Student: The target is a DUF2188 domain-containing protein from Campylobacterota: MSRVSVSKHEKGWQAKVAGNERASKVCSTQAECREYGIELAKKNNAEFTLHGRNGQIREKNSYGNDPRSIKG

The starting antibody Fv, numbered sequentially along each chain, is: VH: EVQLVESGGGLVKPGGSLRLSCAASGFTFSEDFMHWVRQTPEKRLEWVATIDPDGDNKYFPDSVKGRFTISRDNAKNSLYLQMNSLRAEDTAVYYCARLDFIRIGGEPINMVVWGQGTTVTVSS VL: DIVMTQTPLSLSVTPGQPASISCKSSQRLSEDGDDDELNWYLQKPGQSPQLLIYYASYRASGVPDRFSGSGSGTDFTLKISRVEAEDVGVYYCMQDYENPLTFGGGTKVEIK

The two are predicted to dock like this:
Amino acid sequence: MSRVSVSKHEKGWQAKVAGNERASKVCSTQAECREYGIELAKKNNAEFTLHGRNGQIREKNSYGNDPRSIKG
Amino acid sequence: EVQLVESGGGLVKPGGSLRLSCAASGFTFSEDFMHWVRQTPEKRLEWVATIDPDGDNKYFPDSVKGRFTISRDNAKNSLYLQMNSLRAEDTAVYYCARLDFIRIGGEPINMVVWGQGTTVTVSS
Amino acid sequence: DIVMTQTPLSLSVTPGQPASISCKSSQRLSEDGDDDELNWYLQKPGQSPQLLIYYASYRASGVPDRFSGSGSGTDFTLKISRVEAEDVGVYYCMQDYENPLTFGGGTKVEIK
């Protein structure tokens, strides 16, 4: 299962797909990258992690095949 | 039951070395950041080291950087602190700890665990 | 480094009376619109630290309702509405917002 992470970056924050060398997006705030990262994780049916300023994990969610999803 | 048990403390002369171990049980050790925190004789608490789940990233305060090394063996659910060039001011009770607070589905989950501590005394 | 300043250094409290401990950080402990990463611990005599409060105001599991945390930004408070004999020990605030992780100097609480 792919993973999308949001973490501290030299110029603010980054949203990144696991395994990629480059960030998918660089943001000035954690909140901006969080919104982008969640959207990206939903598109990729991926797990999402948000890292705090010190690098530790602060939020986790799976956006894969959620059995509680109501599907049209 | 979630547990952390430290070992390896003892008396050592200044300039000496000591290796502390921490055995983890009751949780998925390989998924968590792990820490060493020490408590001085004056009862001050000081962070000593952090290691990420894969062991790729390690973090230290300036007071121990270059002298201490943190490592983990995820197959053995074990955390280690290698202490070199020990000084009198390193005398403390050393705790291993998991200090995680993670929001899952909007709910903050407290995953904090401390061991019982192991005593290191650096004295001539 | 984020400096955590606790006051008072010690408290002597008559059982059943309230107690209040202040913790001030040298800079904010949160991203905009996010939780303050401020924790409170109690270390009872002969024990390791025990988490009481996290994210400034959430009580850890098993912590009695008489403990409450409040504050934001740089100013945080731990309150004990009615101090009991089992509340004796040293209280520490701690931030895990930035490395190095830092603790307040502690507040010793005793029964008068």

Tutor: All structures and outcomes here are computed predictions, not measurements.

Student: What happens with heavy-chain phenylalanine 33 to lysine, aspartate 100 to tyrosine and arginine 103 to tyrosine?

Tutor: The predicted effect is strongly negative. Originally, heavy-chain Phe33 rests against target Gly55, Gln56 and Ile57, while heavy-chain Arg103 pairs backbones with target Arg58 and Lys60. The variant cannot be placed reliably, and no single mutation can be blamed.

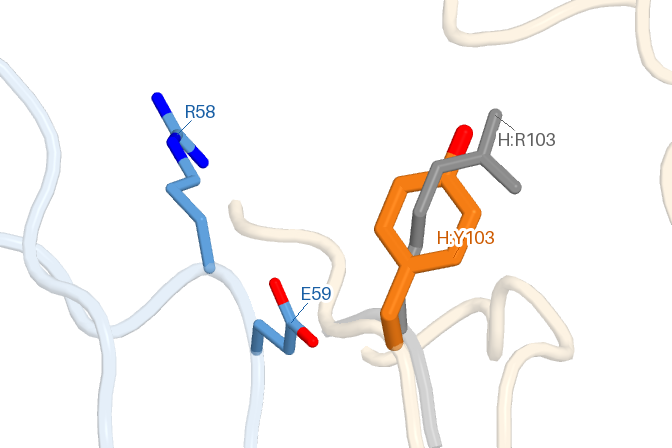
Heavy-chain arginine 103 (gray, old) to tyrosine (orange, new), with target Arg58 and Glu59 (blue). These views use one predicted model apiece and draw its polar contacts as dashes; the text counts only contacts that most of the models share.

Student: And heavy-chain isoleucine 102 to leucine?

Tutor: The modelled interaction gets weaker. Leucine keeps target Glu59 and Lys60 but loses Ile57, suggesting that its different branching fits less well in this background.

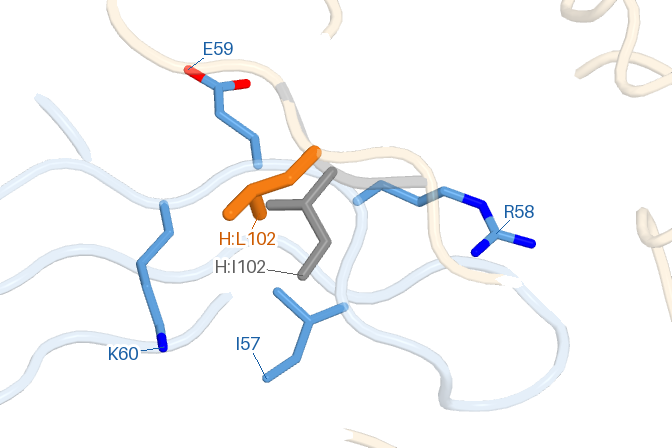
Heavy-chain isoleucine 102 to leucine, with target Ile57 through Lys60.

Student: What about heavy-chain isoleucine 102 to valine with light-chain leucine 101 to serine?

Tutor: The predicted effect is negative. Valine spans target Ile57 through Lys60, but serine gives up leucine's slight touch on target Asn54, and heavy-chain Phe33 loses target Ile57. Either mutation could be responsible.

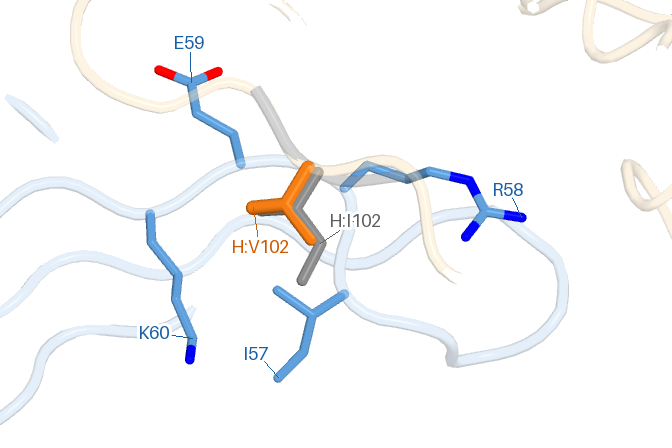
Heavy-chain isoleucine 102 to valine, with target Ile57 through Lys60.

Student: Light-chain asparagine 99 to leucine?

Tutor: It weakens the modelled interaction. Leucine lies against target Asn54, which asparagine only grazes, but heavy-chain Phe33 again loses target Ile57, perhaps offsetting the gain.

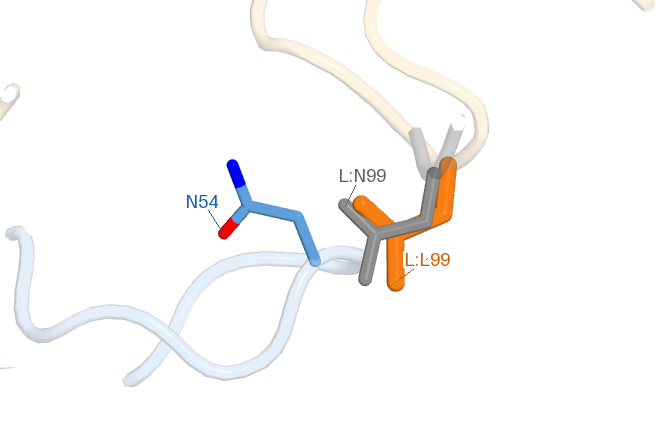
Light-chain asparagine 99 to leucine, with target Asn54.

Student: Heavy-chain arginine 103 to histidine, plus light-chain asparagine 99 to alanine?

Tutor: The modelled interaction gets much weaker, with no dependable pose. Histidine might disturb arginine's backbone pairing with the target strand, but alanine's share is unknown.

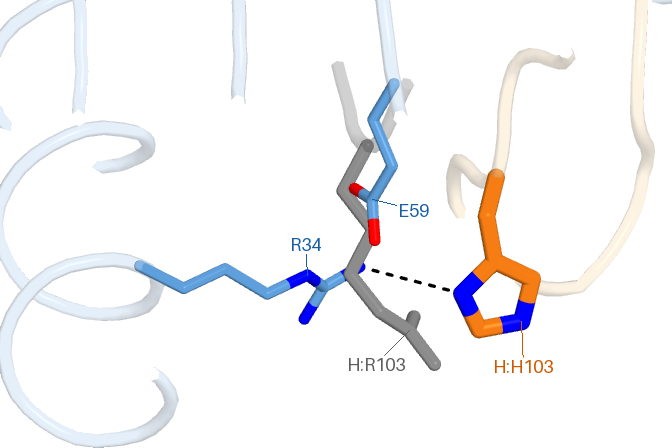
Heavy-chain arginine 103 to histidine, old binder overlaid on the new pose, with target Arg34 and Glu59.

Student: How about heavy-chain isoleucine 102 to lysine with light-chain asparagine 99 to tyrosine?

Tutor: That has a large negative predicted effect. New contacts appear, including tyrosine's hydrogen bond to the target Asn54 backbone. However, lysine loses isoleucine's contacts with target Glu59 and Lys60, heavy-chain Phe33 leaves target Ile57, and light-chain Glu98 leaves target Arg53. The lost packing may outweigh the additions.

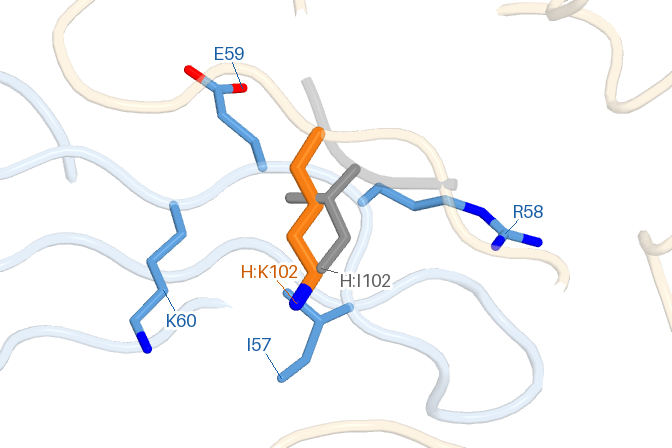
Heavy-chain isoleucine 102 to lysine, with target Ile57 through Lys60.

Student: Light-chain aspartate 36 to serine and glutamate 37 to lysine?

Tutor: The predicted effect is positive, and this variant replaces the start as the current lead. Light-chain position 36 has no stable target contact either way, while lysine trades glutamate's salt bridge to target Arg58 for simple packing. These contacts do not explain the gain.

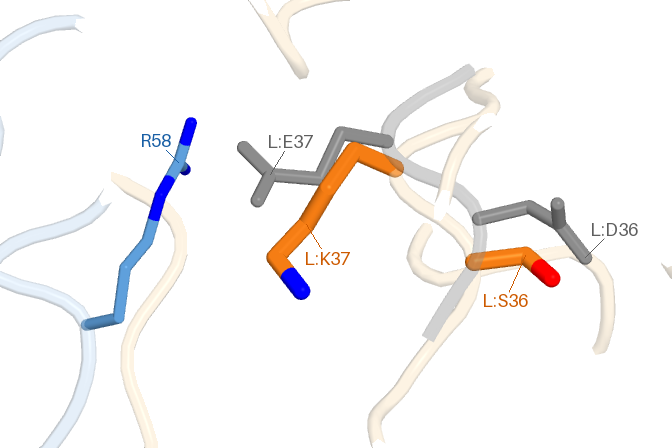
Light-chain glutamate 37 to lysine and aspartate 36 to serine, with target Arg58.

Student: Heavy-chain isoleucine 102 to glutamate, with light-chain lysine 37 back to glutamate?

Tutor: The modelled interaction becomes far weaker, and the pose uncertain. Isoleucine covers target Ile57 through Lys60 in the current lead. Burying a charge there could be costly, though the reversal may also contribute.

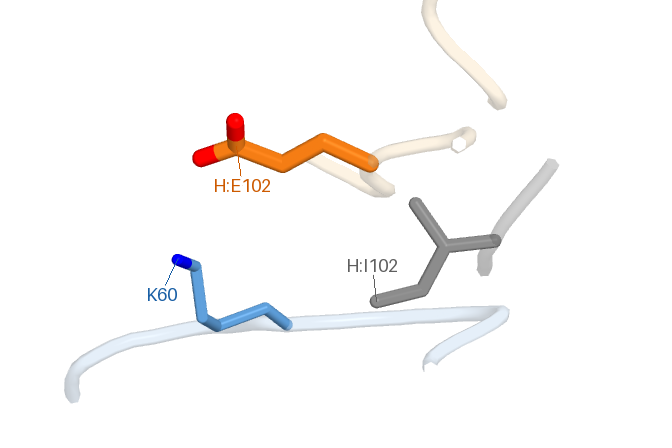
Heavy-chain isoleucine 102 to glutamate, old binder overlaid on the new pose, with target Lys60.

Student: What if light-chain glutamates 31 and 98 both go to tyrosine?

Tutor: The predicted effect is sharply negative, leaving no trustworthy pose. Light-chain Glu31 lies against target Trp13 and Gln30 and forms a salt bridge with Arg53, which light-chain Glu98 brushes. Removing both charges near that arginine is a plausible cause.

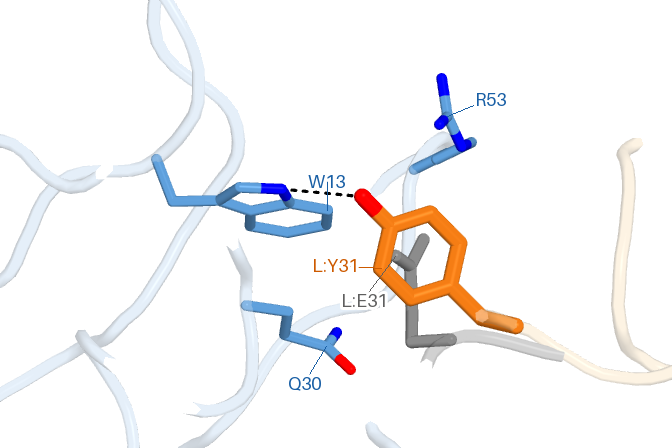
Light-chain glutamate 31 to tyrosine, with target Trp13, Gln30 and Arg53.

Student: Heavy-chain phenylalanine 33 to tyrosine and isoleucine 102 to glycine, with light-chain lysine 37 to tyrosine?

Tutor: Together they weaken the modelled interaction. Heavy-chain Tyr33 adds a hydrogen bond to the target Gly55 backbone, and light-chain Tyr37 still meets target Arg58. Glycine, lacking a side chain, forfeits nearly all of isoleucine's packing, which may be the cost.

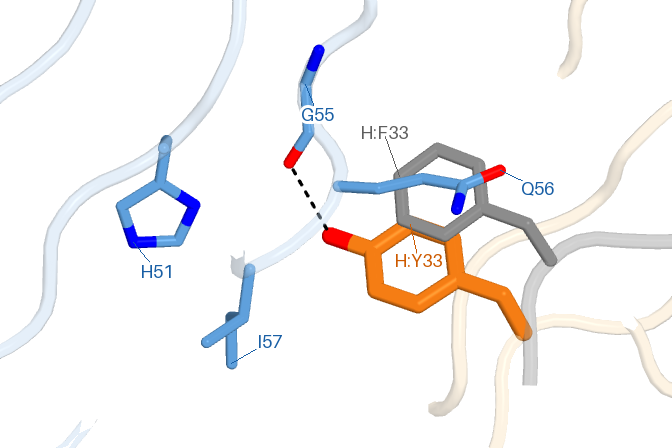
Heavy-chain phenylalanine 33 to tyrosine, with target His51, Gly55, Gln56 and Ile57.

Student: Heavy-chain isoleucine 102 to leucine with light-chain aspartate 96 to phenylalanine?

Tutor: The predicted effect is strongly negative, and the binder's placement is unclear. Light-chain Asp96 makes backbone hydrogen bonds with target Asn54 and Arg58, plus a salt bridge to Arg58. Phenylalanine cannot supply that charge, which probably adds to any cost of leucine.

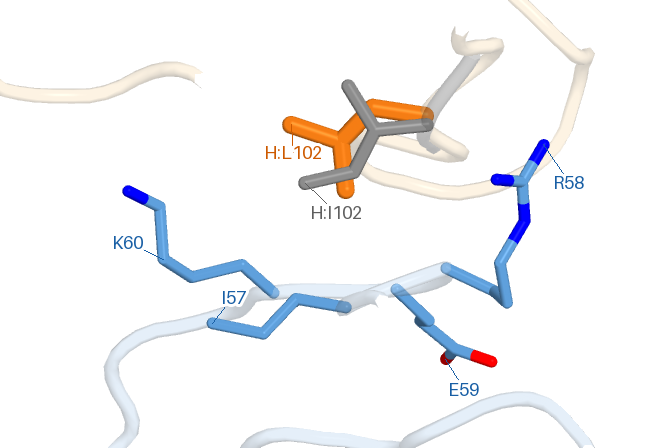
Heavy-chain isoleucine 102 to leucine, with target Ile57 through Lys60.

Student: Light-chain tyrosine 97 to threonine?

Tutor: This alone makes the modelled interaction much weaker. Tyrosine both presses against target Arg53 and hydrogen-bonds to it, whereas threonine merely skims Arg53 and Asn54, apparently lacking the reach. Light-chain Glu31 also loses target Gln30.

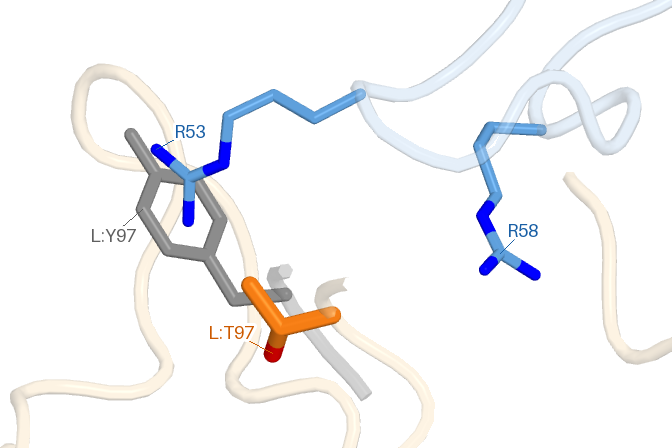
Light-chain tyrosine 97 to threonine, with target Arg53 and Arg58.

Student: Heavy-chain glycine 105 to asparagine?

Tutor: The modelled interaction gets stronger, making this the current lead. Asparagine keeps glycine's backbone hydrogen bonds to target Lys60 and Asn61 and adds a bond to the Ser62 backbone. That likely extends the hold along the target strand.

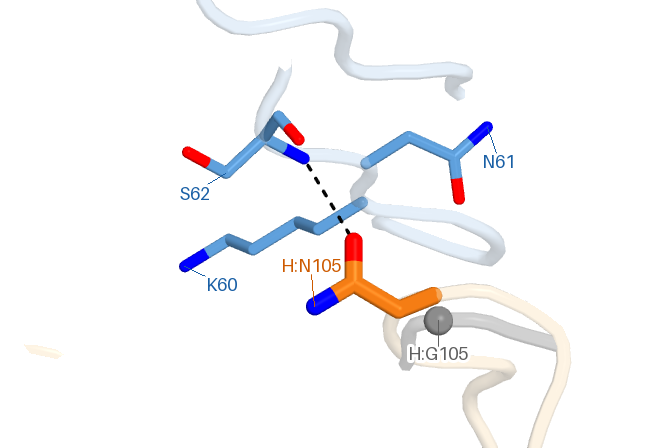
Heavy-chain glycine 105 to asparagine, with target Lys60, Asn61 and Ser62.

Student: Heavy-chain leucine 99 to glutamate and isoleucine 102 to leucine?

Tutor: The predicted effect is very negative, without a reliable pose. Heavy-chain Leu99 only grazes target Gln56, so a charge there might instead unsettle the binder's own loop, although the mutations are not separated here.

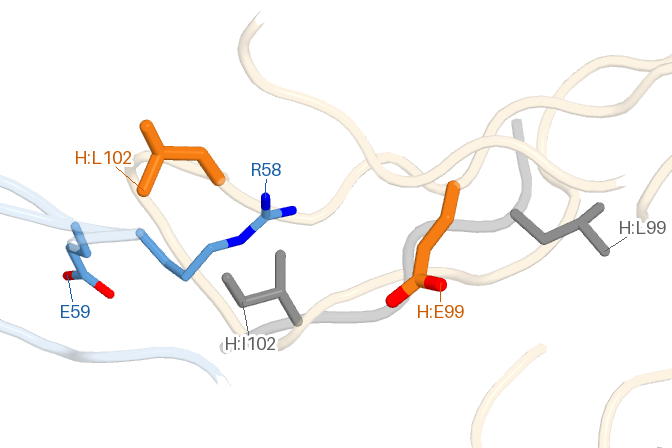
Heavy-chain isoleucine 102 to leucine and leucine 99 to glutamate, old binder overlaid on the new pose, with target Arg58 and Glu59.

Student: Light-chain serine 36 back to aspartate, with lysine 37 to leucine?

Tutor: The predicted effect is about neutral, so the current lead stays. Leucine sits against target Arg58 as lysine does, and aspartate makes no lasting contact. A positive charge at light-chain position 37 therefore seems unnecessary.

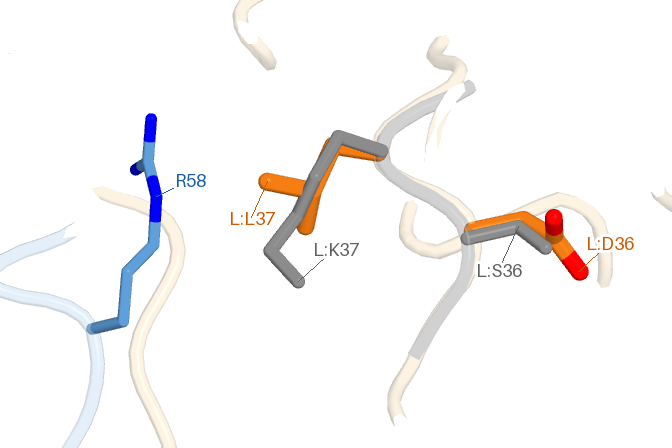
Light-chain lysine 37 to leucine and serine 36 to aspartate, with target Arg58.

Student: Light-chain glutamate 31 to tryptophan?

Tutor: The modelled interaction weakens. Tryptophan retains target Gln30 but loses Trp13 and the Arg53 salt bridge. Bulk appears to be a poor substitute for charge here.

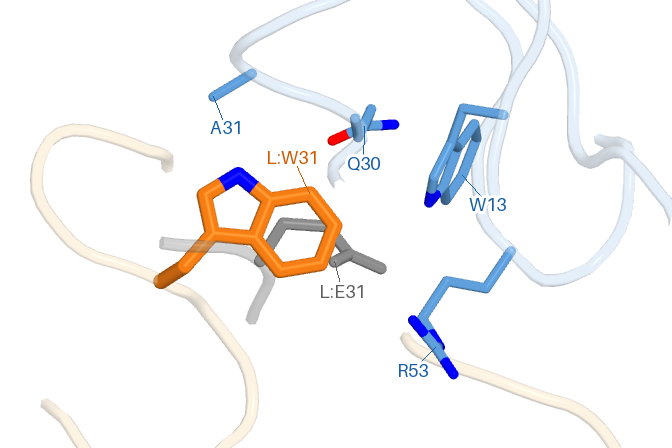
Light-chain glutamate 31 to tryptophan, with target Trp13, Gln30, Ala31 and Arg53.

Student: Heavy-chain aspartate 100 to asparagine and isoleucine 102 to leucine, with light-chain aspartate 34 to glutamine?

Tutor: The predicted effect is positive, and all three enter the current lead. Light-chain Gln34 swaps a faint touch on target Gln30 for a hydrogen bond to Glu59, which aspartate would tend to repel. Heavy-chain Asn100 now brushes target Gln56, while heavy-chain Leu102 keeps target Ile57, Arg58 and Lys60 but loses Glu59. Light-chain Lys37 also nears the like-charged target Arg58. Since leucine alone is unfavorable in the starting design, the other mutations may supply the gain, but neither is isolated.

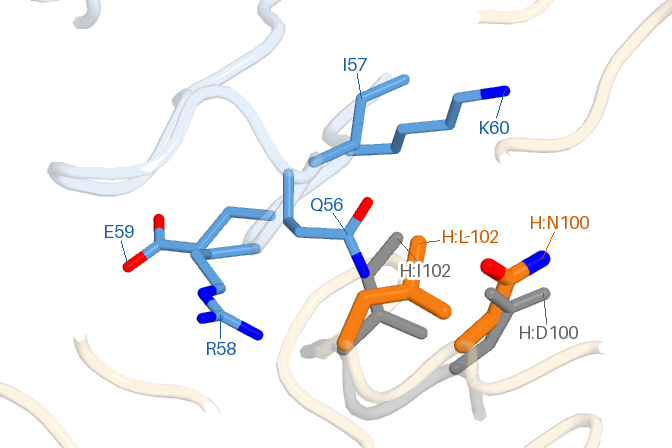
Heavy-chain isoleucine 102 to leucine and aspartate 100 to asparagine, with target Gln56 through Lys60.

Student: Light-chain glutamate 98 to isoleucine and leucine 101 to isoleucine?

Tutor: The modelled interaction is essentially unchanged, so neither is kept. Light-chain Ile98 still lies against target Arg53, suggesting that charge is dispensable there. Light-chain position 101 loses its slight touch on target Asn54, while heavy-chain Phe101 gains a backbone hydrogen bond to target Arg58.

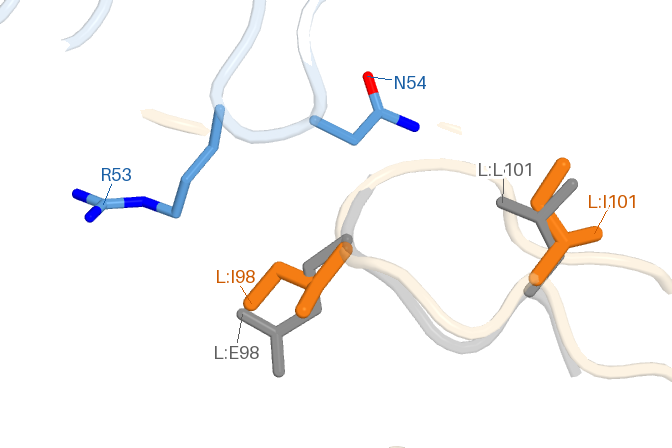
Light-chain glutamate 98 and leucine 101 to isoleucine, with target Arg53 and Asn54.

Student: Which design ranks best overall?

Tutor: The one with heavy-chain Asn100, Leu102 and Asn105 and light-chain Gln34, Ser36 and Lys37. Its interface is confidently predicted, and its modelled interaction is far stronger than the start's: VH: EVQLVESGGGLVKPGGSLRLSCAASGFTFSEDFMHWVRQTPEKRLEWVATIDPDGDNKYFPDSVKGRFTISRDNAKNSLYLQMNSLRAEDTAVYYCARLNFLRINGEPINMVVWGQGTTVTVSS VL: DIVMTQTPLSLSVTPGQPASISCKSSQRLSEDGQDSKLNWYLQKPGQSPQLLIYYASYRASGVPDRFSGSGSGTDFTLKISRVEAEDVGVYYCMQDYENPLTFGGGTKVEIK

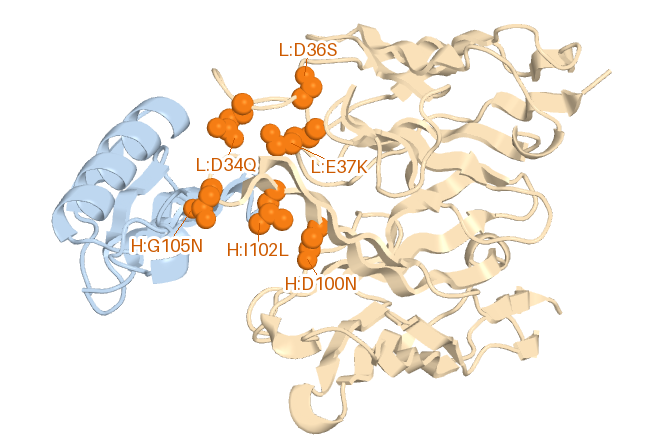
The final complex, target pale blue and binder pale orange, with side chains that differ from the start as orange spheres.

Student: What does this target want from a binder?

Tutor: Along target Gly55 through Ser62, the predictions favor a heavy chain with an aromatic ring at 33, a branched hydrophobic side chain at 102, and backbone pairing through Arg103 and Asn105, with the asparagine reaching target Ser62.

In the light chain, they favor acidic Glu31 and aromatic Tyr97 at target Arg53, acidic Asp96 at target Arg58, and possibly a neutral hydrogen-bond donor at 34 for target Glu59. Light-chain positions 37 and 98 appear more tolerant.

They disfavor shortening light-chain Tyr97 or replacing light-chain Glu31 with an aromatic residue. On the less certain evidence of combined mutations, they also disfavor replacing light-chain Asp96 or heavy-chain Arg103, and putting a charge or glycine at heavy-chain position 102.